Engineer: The target is a GCN5-related N-acetyl-transferase family protein from Sphingobium: MDELQNVRDNEGEGRYELEGEGGTAIATYDRRDGALVFTHTQVPKALEGQGIASRLIAGALADVREKGLKVVPLCGFVAGYLDRHPEDQDLLALDAPG

The starting nanobody is: EVQLVESGGGLVQAGESLRLSCAASGSLDGIYEIGWYRQPPGKQREGVAAIYQLDFIHYAESVKGRFAISKANAKNTVYLQMNSLRPEDTAVYYCKVWQERATYWGQGTQVTVSS

This is the structural model for those sequences.
């Protein structure tokens, strides 16, 4: 399944969403000065163990890159994903121009 | 409210080391990022090193392997160990604390590396 294509930026609620067959996984953020501060990731119990968090974060980071934004990884899912995916670490807020 | 006091800057020769300190006052709860930034002469401020929550650490490519950021929670202090210094590391170095409601910067400490 192409779950990356289903990752949605819900700007009104400040979160990325990925719907699955038992609920919606969410990655909540605060928008600050050209960066998204990811504070919480929640995966419904029915979706655990299916790689949903990784797909959600991958889709969120793809959208962040398309929008020219940067990331502050305050939740373990986003931080862990970035640790495993060096190719996305250029999105970290530290690398933003001053 | 957080107040930041930087120290450790100075004039050194290329290849030498310096250690910068940033003593923070006040609560560090709700920290998004604790980091070091620098402003080289005639350039914009740029990121050097940061500690995010869960001790995730990231370095600018130009300093990887030479600089190390650390924190001493008992002393409420963040350090930047700068080894193998080069003339291009010459800059005013700033400590940054980015909290939920505010960003705090130190006054800056000058590091000058001569050939």
């Amino acid at each position: 399944m192409d779950e990356l294509q289903n990752v949605r930026d819900n700007e009104g609620e400040g979160r990325y969403e990925l719907e699955g067959e038992g609920g919606t996984a969410i990655a909540t953020y605060d928008r600050r000065d050209g960066a998204l501060v990811f504070t919480h990731t929640q995966v419904p119990k029915a979706l655990e163990g299916q790689g949903i968090a990784s797909r959600l974060i991958a889709g969120a980071l793809a959208d962040v890159r398309e929008k020219g934004l940067k990331v502050v990884p305050l939740c373990g899912f986003v931080a862990g994903y970035l640790d495993r995916h060096p190719e996305d670490q250029d999105l970290l807020a530290l690398d933003a121009p001053g | 409210e957080v107040q930041l006091v930087e120290s450790g800057g100075g004039l050194v020769q290329a290849g030498e080391s310096l250690r910068l300190s940033c003593a923070a006052s006040g609560s560090l709860d709700g920290i998004y990022e604790i980091g070091w930034y620098r402003q080289p002469p005639g350039k914009q401020r740029e990121g050097v090193a940061a500690i995010y929550q869960l001790d995730f650490i990231h370095y600018a490519e130009s300093v990887k392997g030479r600089f190390a950021i650390s924190k001493a929670n008992a002393k409420n202090t963040v350090y930047l160990q700068m080894n193998s210094l080069r003339p291009e590391d010459t800059a005013v170095y700033y400590c940054k604390v980015w909290q939920e409601r505010a960003t705090y910067w130190g006054q800056g400490t000058q590091v000058t590396v001569s050939s």

Where does it sit?

Analyst: Every structure and binding verdict here is computed, not measured. Numbering is sequential along each chain, not by an antibody scheme. The site spans the target's strand residues Arg32, Val37, Val72 and Pro73, loop residue Leu74, a helical surface around Ala79, Asp83 and Gln89, and the tail from Leu92 onward. The binder's CDR2 makes most of the contacts, while its Tyr32 and Trp98 lie against the strands.

Engineer: What does H58Y do?

Analyst: It is predicted to impair binding. The binder's His58 packs against the target's Gln89, Leu92 and Leu94 and hydrogen-bonds to Asp95. Tyrosine may be unable to reproduce that bond, though the variant has no reliable pose to confirm this.

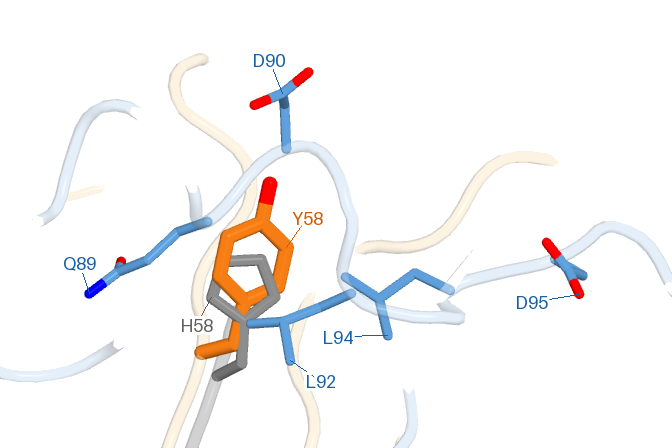
H58Y beside the target's Gln89, Leu92, Leu94 and Asp95, with the old side chain gray, the new one orange and target residues blue. In every panel, a dashed line is a polar contact in that particular model; some don't hold up in repeat predictions, and the text doesn't count them.

Engineer: And Y32F, Y52R and Y59N together?

Analyst: That variant scores far below the start. The binder's Tyr32 rests on the target's Arg32, Val37 and Leu74, while Tyr59 only grazes Leu94. Its Tyr52 covers Val72, Pro73 and Leu92 and hydrogen-bonds to the Leu94 backbone. A charged arginine on that nonpolar patch is a plausible cause, but three mutations share the blame and the placement is uncertain.

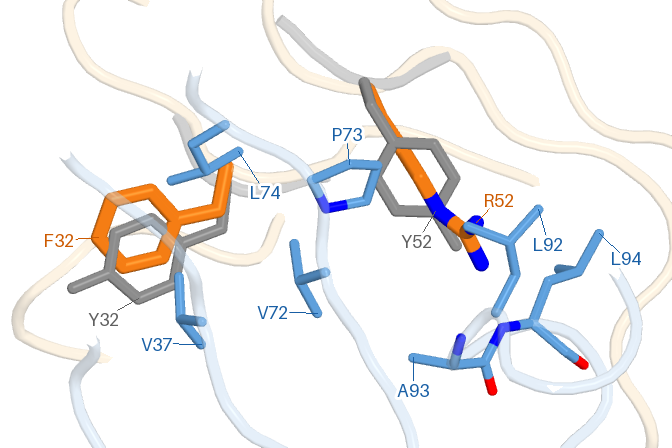
Y52R and Y32F overlaid on the earlier pose, near the target's Val37, Val72, Pro73 and Leu94.

Engineer: What about Y52F alone?

Analyst: It is expected to reduce affinity. No trustworthy pose emerges, but phenylalanine lacks only the hydroxyl, which suggests that the bond to the target's Leu94 backbone matters in the starting arrangement.

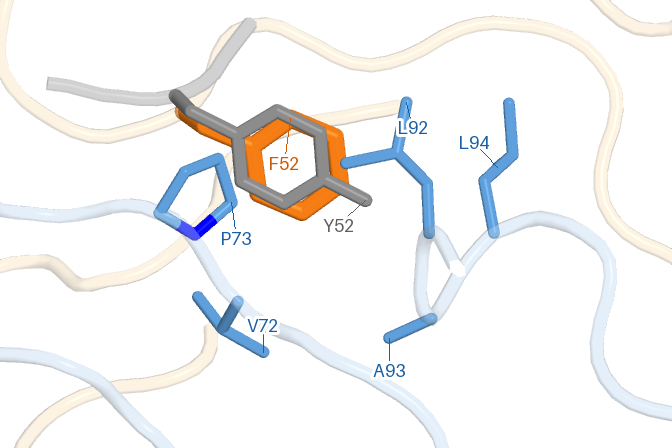
Y52F overlaid on the earlier pose, by the target's Val72, Pro73 and Leu94.

Engineer: And Y52I?

Analyst: This also scores below the start, and its placement is unresolved. Isoleucine stays hydrophobic but has neither the hydroxyl nor the flat ring that lies against the target's Val72 and Pro73.

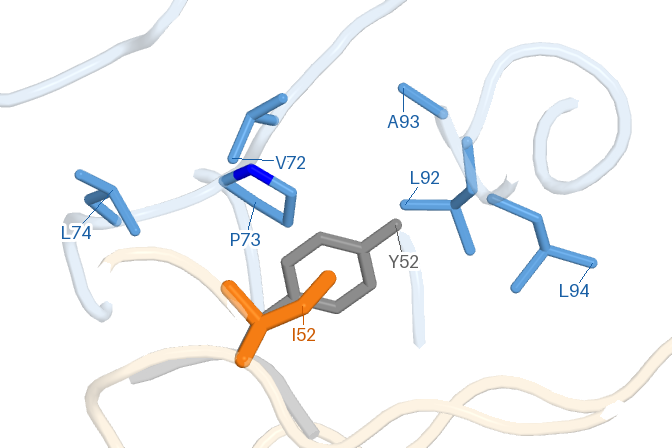
Y52I near the target's Val72, Pro73 and Leu92.

Engineer: How does H58F with E100Y fare?

Analyst: The pair is predicted to impair binding. Phenylalanine cannot make the binder's His58 bond to the target's Asp95. The binder's Glu100 bonds to the target's Arg32 through its backbone, which tyrosine could in principle preserve. Without a dependable pose, neither mutation can be singled out.

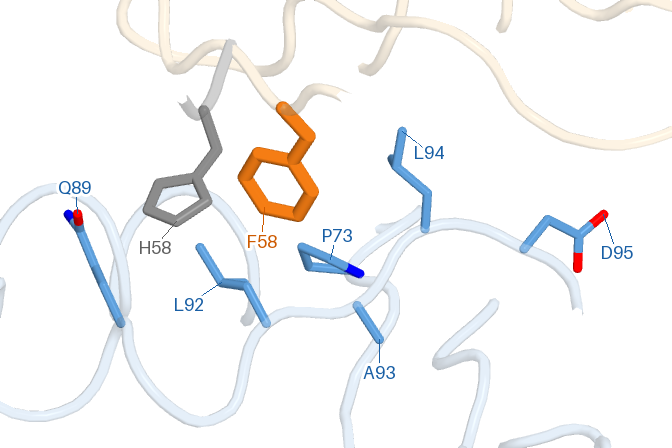
H58F among the target's Gln89, Leu92, Leu94 and Asp95.

Engineer: F56Y with H58N?

Analyst: Together they are expected to reduce affinity. The binder's Phe56 lies on the target's Pro73, Ala79, Asp83 and Leu92. Tyrosine brings a hydroxyl to that largely nonpolar surface, and asparagine removes the ring at 58. Either could cost packing, but the new contacts are uncertain.

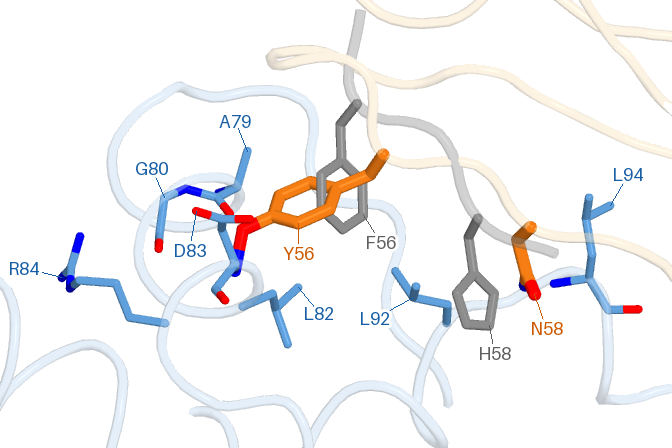
F56Y and H58N near the target's Ala79, Asp83, Leu92 and Leu94.

Engineer: What happens with Y32M, L54F and R101K?

Analyst: The variant scores below the start and finds no convincing pose. The binder's Leu54 only brushes the target's Cys75 and Gly76, and its Arg101 has no steady partner. Losing the Tyr32 ring removes the most established contacts, though that need not be the cause.

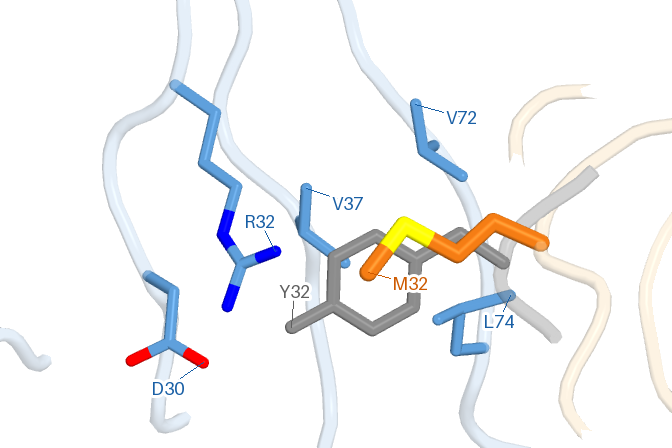
Y32M beside the target's Arg32, Val37 and Leu74.

Engineer: And G30N?

Analyst: It is predicted to improve binding and becomes the running best. Neither glycine nor asparagine at this CDR1 position contacts the target steadily, so the effect is probably indirect. Asparagine may restrain the loop, and the binder's nearby Tyr32 now hydrogen-bonds to the target's Arg32.

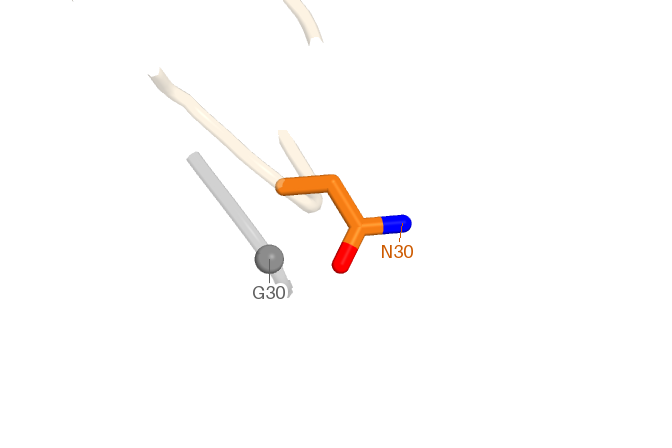
G30N, with no target residue close enough to draw.

Engineer: Building on that, what about Y32N and T103I?

Analyst: They are expected to reduce affinity sharply. The binder's Thr103 makes no lasting contact, whereas its Tyr32 both bonds to the target's Arg32 and packs on Val37 and Leu74. The shorter asparagine may leave that surface uncovered, although no firm pose shows it.

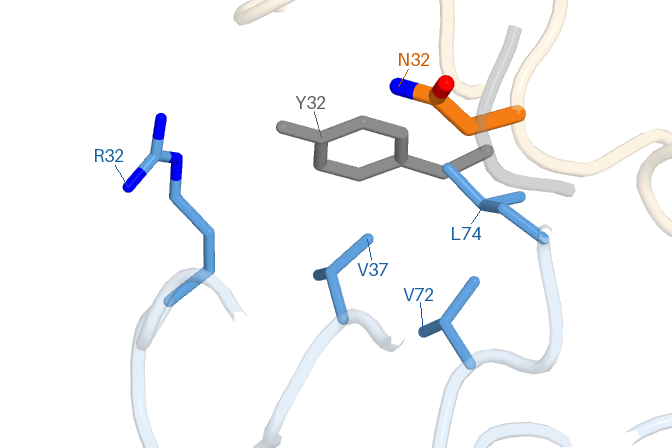
Y32N overlaid on the earlier pose, near the target's Arg32, Val37 and Leu74.

Engineer: Q53R, F56W and E100Y?

Analyst: This combination scores far below the running best. The binder's Gln53 packs on the target's Leu74, Phe56 sits against the helix, and Glu100 now hardly reaches the target's Arg32. All three replacements are larger, so crowding is possible, but the pose is too uncertain to say.

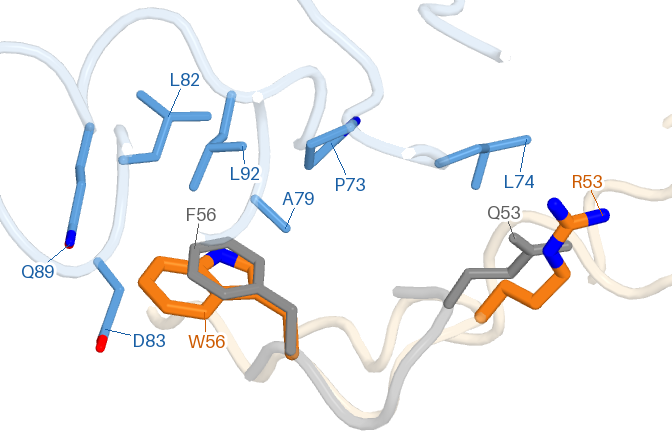
F56W and Q53R near the target's Pro73, Leu74, Ala79 and Asp83.

Engineer: Y32N, I34V and F56W?

Analyst: A large drop in affinity is expected, with no settled pose. The binder's Ile34 has no steady target contact. The other mutations shrink the side chain on the target's strands and enlarge the one on its helix, possibly disturbing both patches.

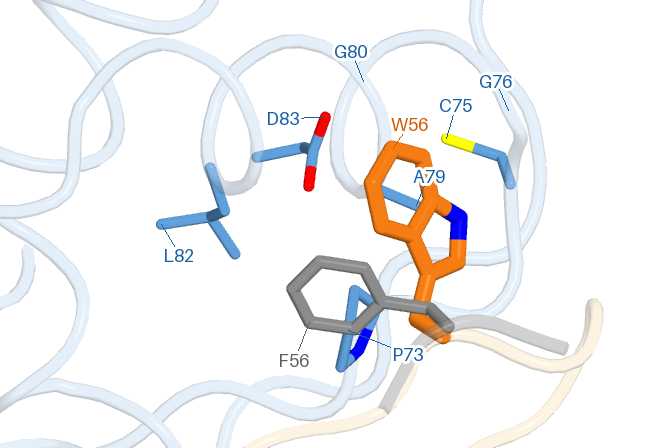
F56W overlaid on the earlier pose, by the target's Pro73, Ala79 and Asp83.

Engineer: What about Y32N, Q53R and H58F?

Analyst: They are predicted to improve binding greatly, and all three carry forward in the new running best. The nanobody shifts. Its Phe58 gives up the bond to the target's Asp95 but packs on Ala79, Leu82, Asp83, Gln89 and Leu92, a surface well suited to a nonpolar ring. Its Arg53 keeps the Leu74 packing and hydrogen-bonds to the backbones of Thr39 and Leu74, while Asn32 retains only Leu74.

The binder's Phe56 gains the target's Gly80, Trp98 gains Leu74, and Lys64 bonds to Gln89. In exchange, Ala50 loses its packing on Leu94, and Tyr52 loses Val72 and its bond to Leu94. Each mutation appears earlier in a losing variant, so the gain seems to depend on the combination and its new pose.

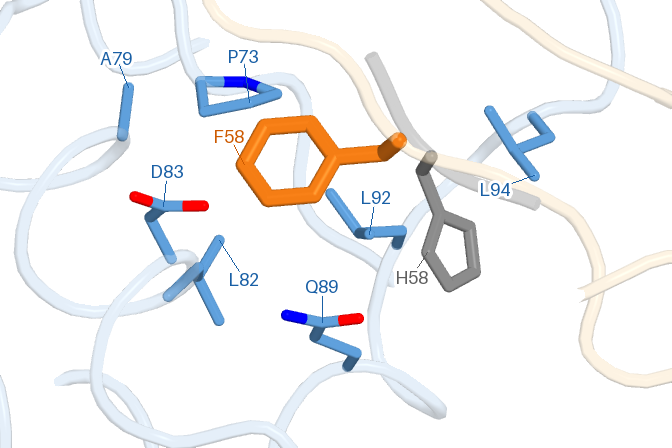
H58F among the target's Ala79, Leu82, Asp83, Gln89 and Leu92.

Engineer: What does F56W do from there?

Analyst: It scores far below the running best. The binder's Phe56 lies close against the target's Ala79, Gly80 and Asp83. The larger indole may not fit with the surrounding loop as it stands, and no credible pose results.

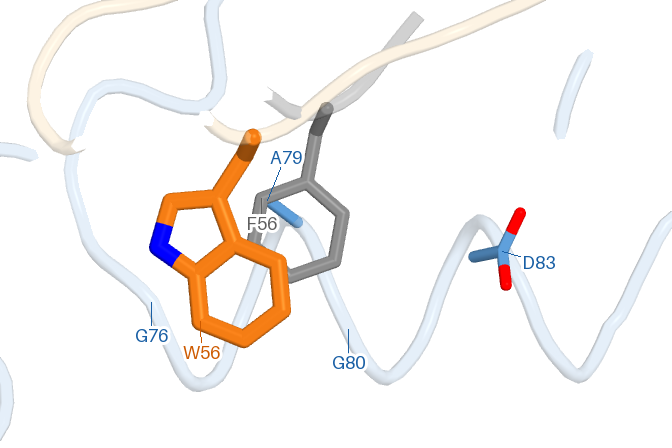
F56W next to the target's Ala79, Gly80 and Asp83.

Engineer: N32V with K96V?

Analyst: These are predicted to impair binding severely. The binder's Val32 adds the target's Val72 to its Leu74 contact, while position 96 loses a faint touch on Ala96 and Pro97. The pose moves: Phe58 gains Leu94 but leaves Ala79 and Leu82, and Phe56 leaves Gly80. The lost helix packing probably outweighs the gains.

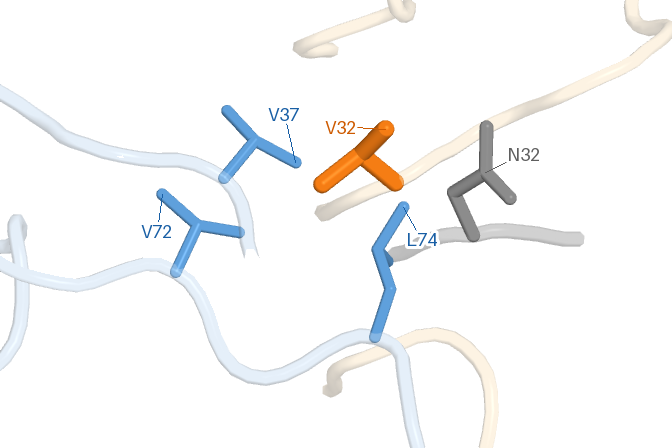
N32V beside the target's Val37, Val72 and Leu74.

Engineer: L54Y, I57L and F58W?

Analyst: The variant falls far below the running best, without a reliable placement. The binder's Leu54 skims the target's Gly76, and Ile57 has no regular contact. Tryptophan may overfill the space Phe58 occupies by Leu82 and Leu92, but it is not tested alone.

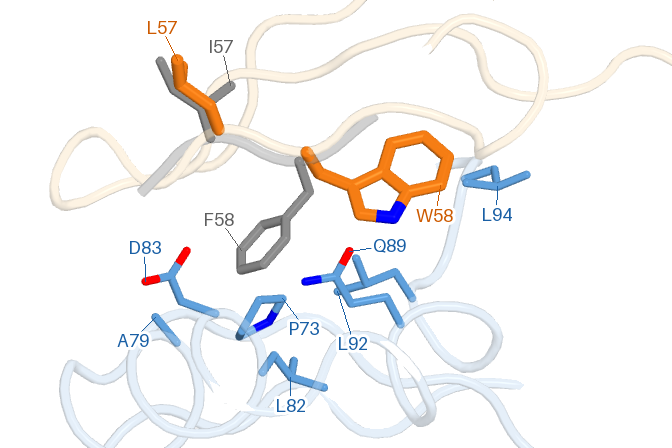
F58W and I57L near the target's Leu82, Gln89 and Leu92.

Engineer: F56W with E100Y?

Analyst: The pair is expected to reduce affinity greatly. The pose shifts, yet the binder's Trp56 meets the same target residues as phenylalanine, Ala79, Gly80 and Asp83, and position 100 has no steady contact either way. The contacts do not explain the loss.

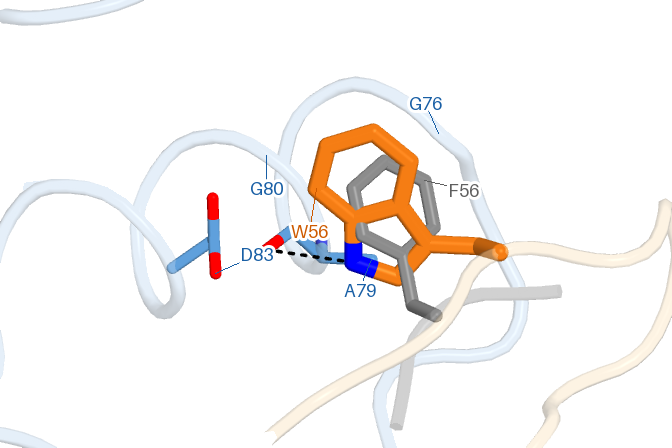
F56W by the target's Gly76, Ala79, Gly80 and Asp83.

Engineer: L54E with F56L?

Analyst: This scores far below the running best, and its pose is doubtful. Glutamate puts a charge near the target's Gly76, while leucine removes the flat face covering Ala79 and Gly80. Either could be responsible.

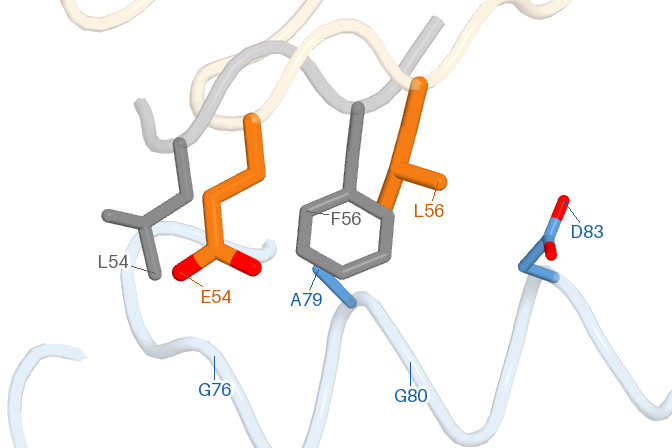
F56L and L54E near the target's Gly76, Ala79 and Gly80.

Engineer: L54G with F56W?

Analyst: They are expected to enhance affinity, and both enter the running best. The binder's Gly54 loses a marginal contact with the target's Gly76, Trp56 covers Ala79, Gly80 and Asp83, and Tyr52 regains Val72. Since F56W alone loses heavily on the same background, L54G makes the difference, perhaps by giving the loop room or flexibility to seat the indole. Whether it helps without tryptophan is untested.

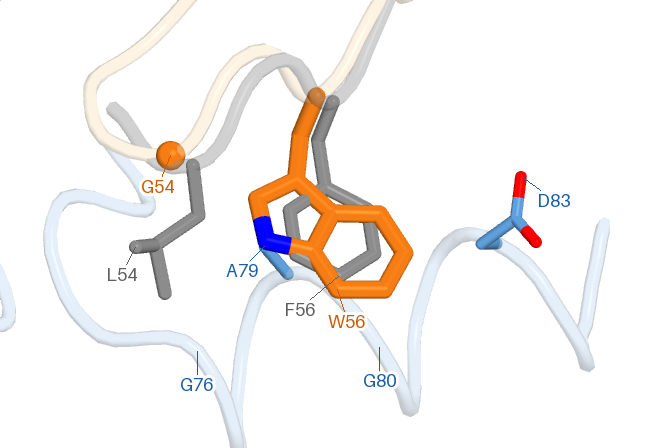
F56W and L54G beside the target's Gly76, Ala79, Gly80 and Asp83.

Engineer: A50L, Y52H and T103I?

Analyst: They are predicted to impair binding markedly, leaving no clear pose. The binder's Ala50 just reaches the target's Leu94, so leucine might crowd it. Histidine is smaller and more polar than Tyr52, which packs on Val72 and Pro73. Thr103 has no steady contact to lose.

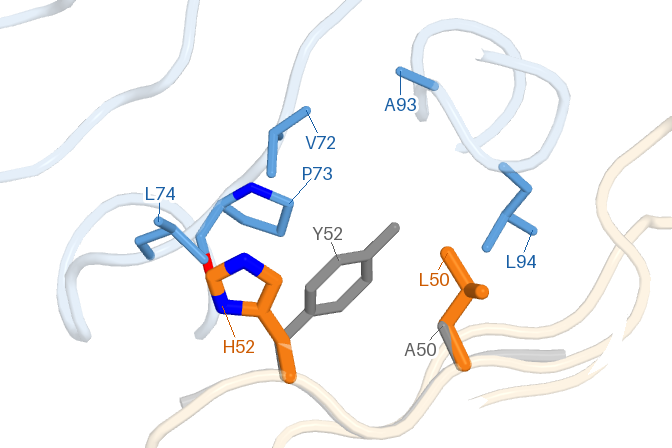
Y52H and A50L overlaid on the earlier pose, near the target's Val72, Pro73 and Leu94.

Engineer: Which design is best overall?

Analyst: The one carrying G30N, Y32N, Q53R, L54G, F56W and H58F, which scores far above the start and has a confidently predicted interface: EVQLVESGGGLVQAGESLRLSCAASGSLDNINEIGWYRQPPGKQREGVAAIYRGDWIFYAESVKGRFAISKANAKNTVYLQMNSLRPEDTAVYYCKVWQERATYWGQGTQVTVSS

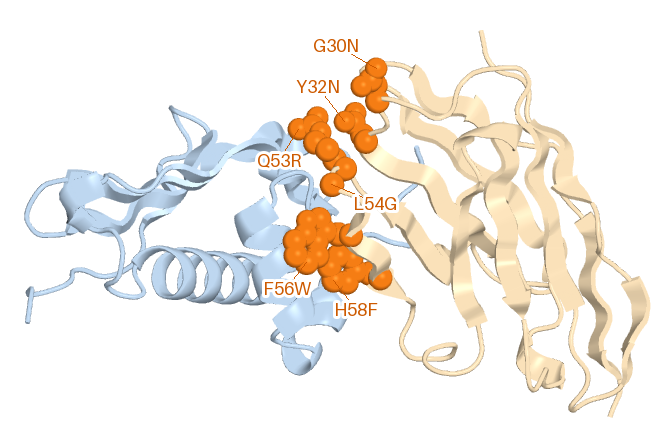
The final complex, with the target pale blue, the binder pale orange and side chains that differ from the start as orange spheres.

Engineer: So what does this target want from a binder?

Analyst: The predictions favor aromatic side chains across its largely nonpolar surface. The binder's Phe58 sits among the target's Pro73, Ala79, Leu82, Asp83, Gln89 and Leu92. Position 56 covers Ala79, Gly80 and Asp83, with phenylalanine or, given glycine at 54, tryptophan. Tyr52 covers Val72 and Pro73, and Trp98 covers the target's Arg32, Val37 and Leu74. The binder's Asn32 and Arg53 also pack on Leu74. Framework hydrogen bonds complete the interface, from Lys64 to the target's Gln89 and between the backbones of Gly47 and the target's Leu94.

The predictions disfavor replacing Tyr52, installing Trp56 while keeping Leu54, and trading helix packing for contacts elsewhere. They also favor judging mutations in combination, because residues found in losing variants can succeed with different neighbors.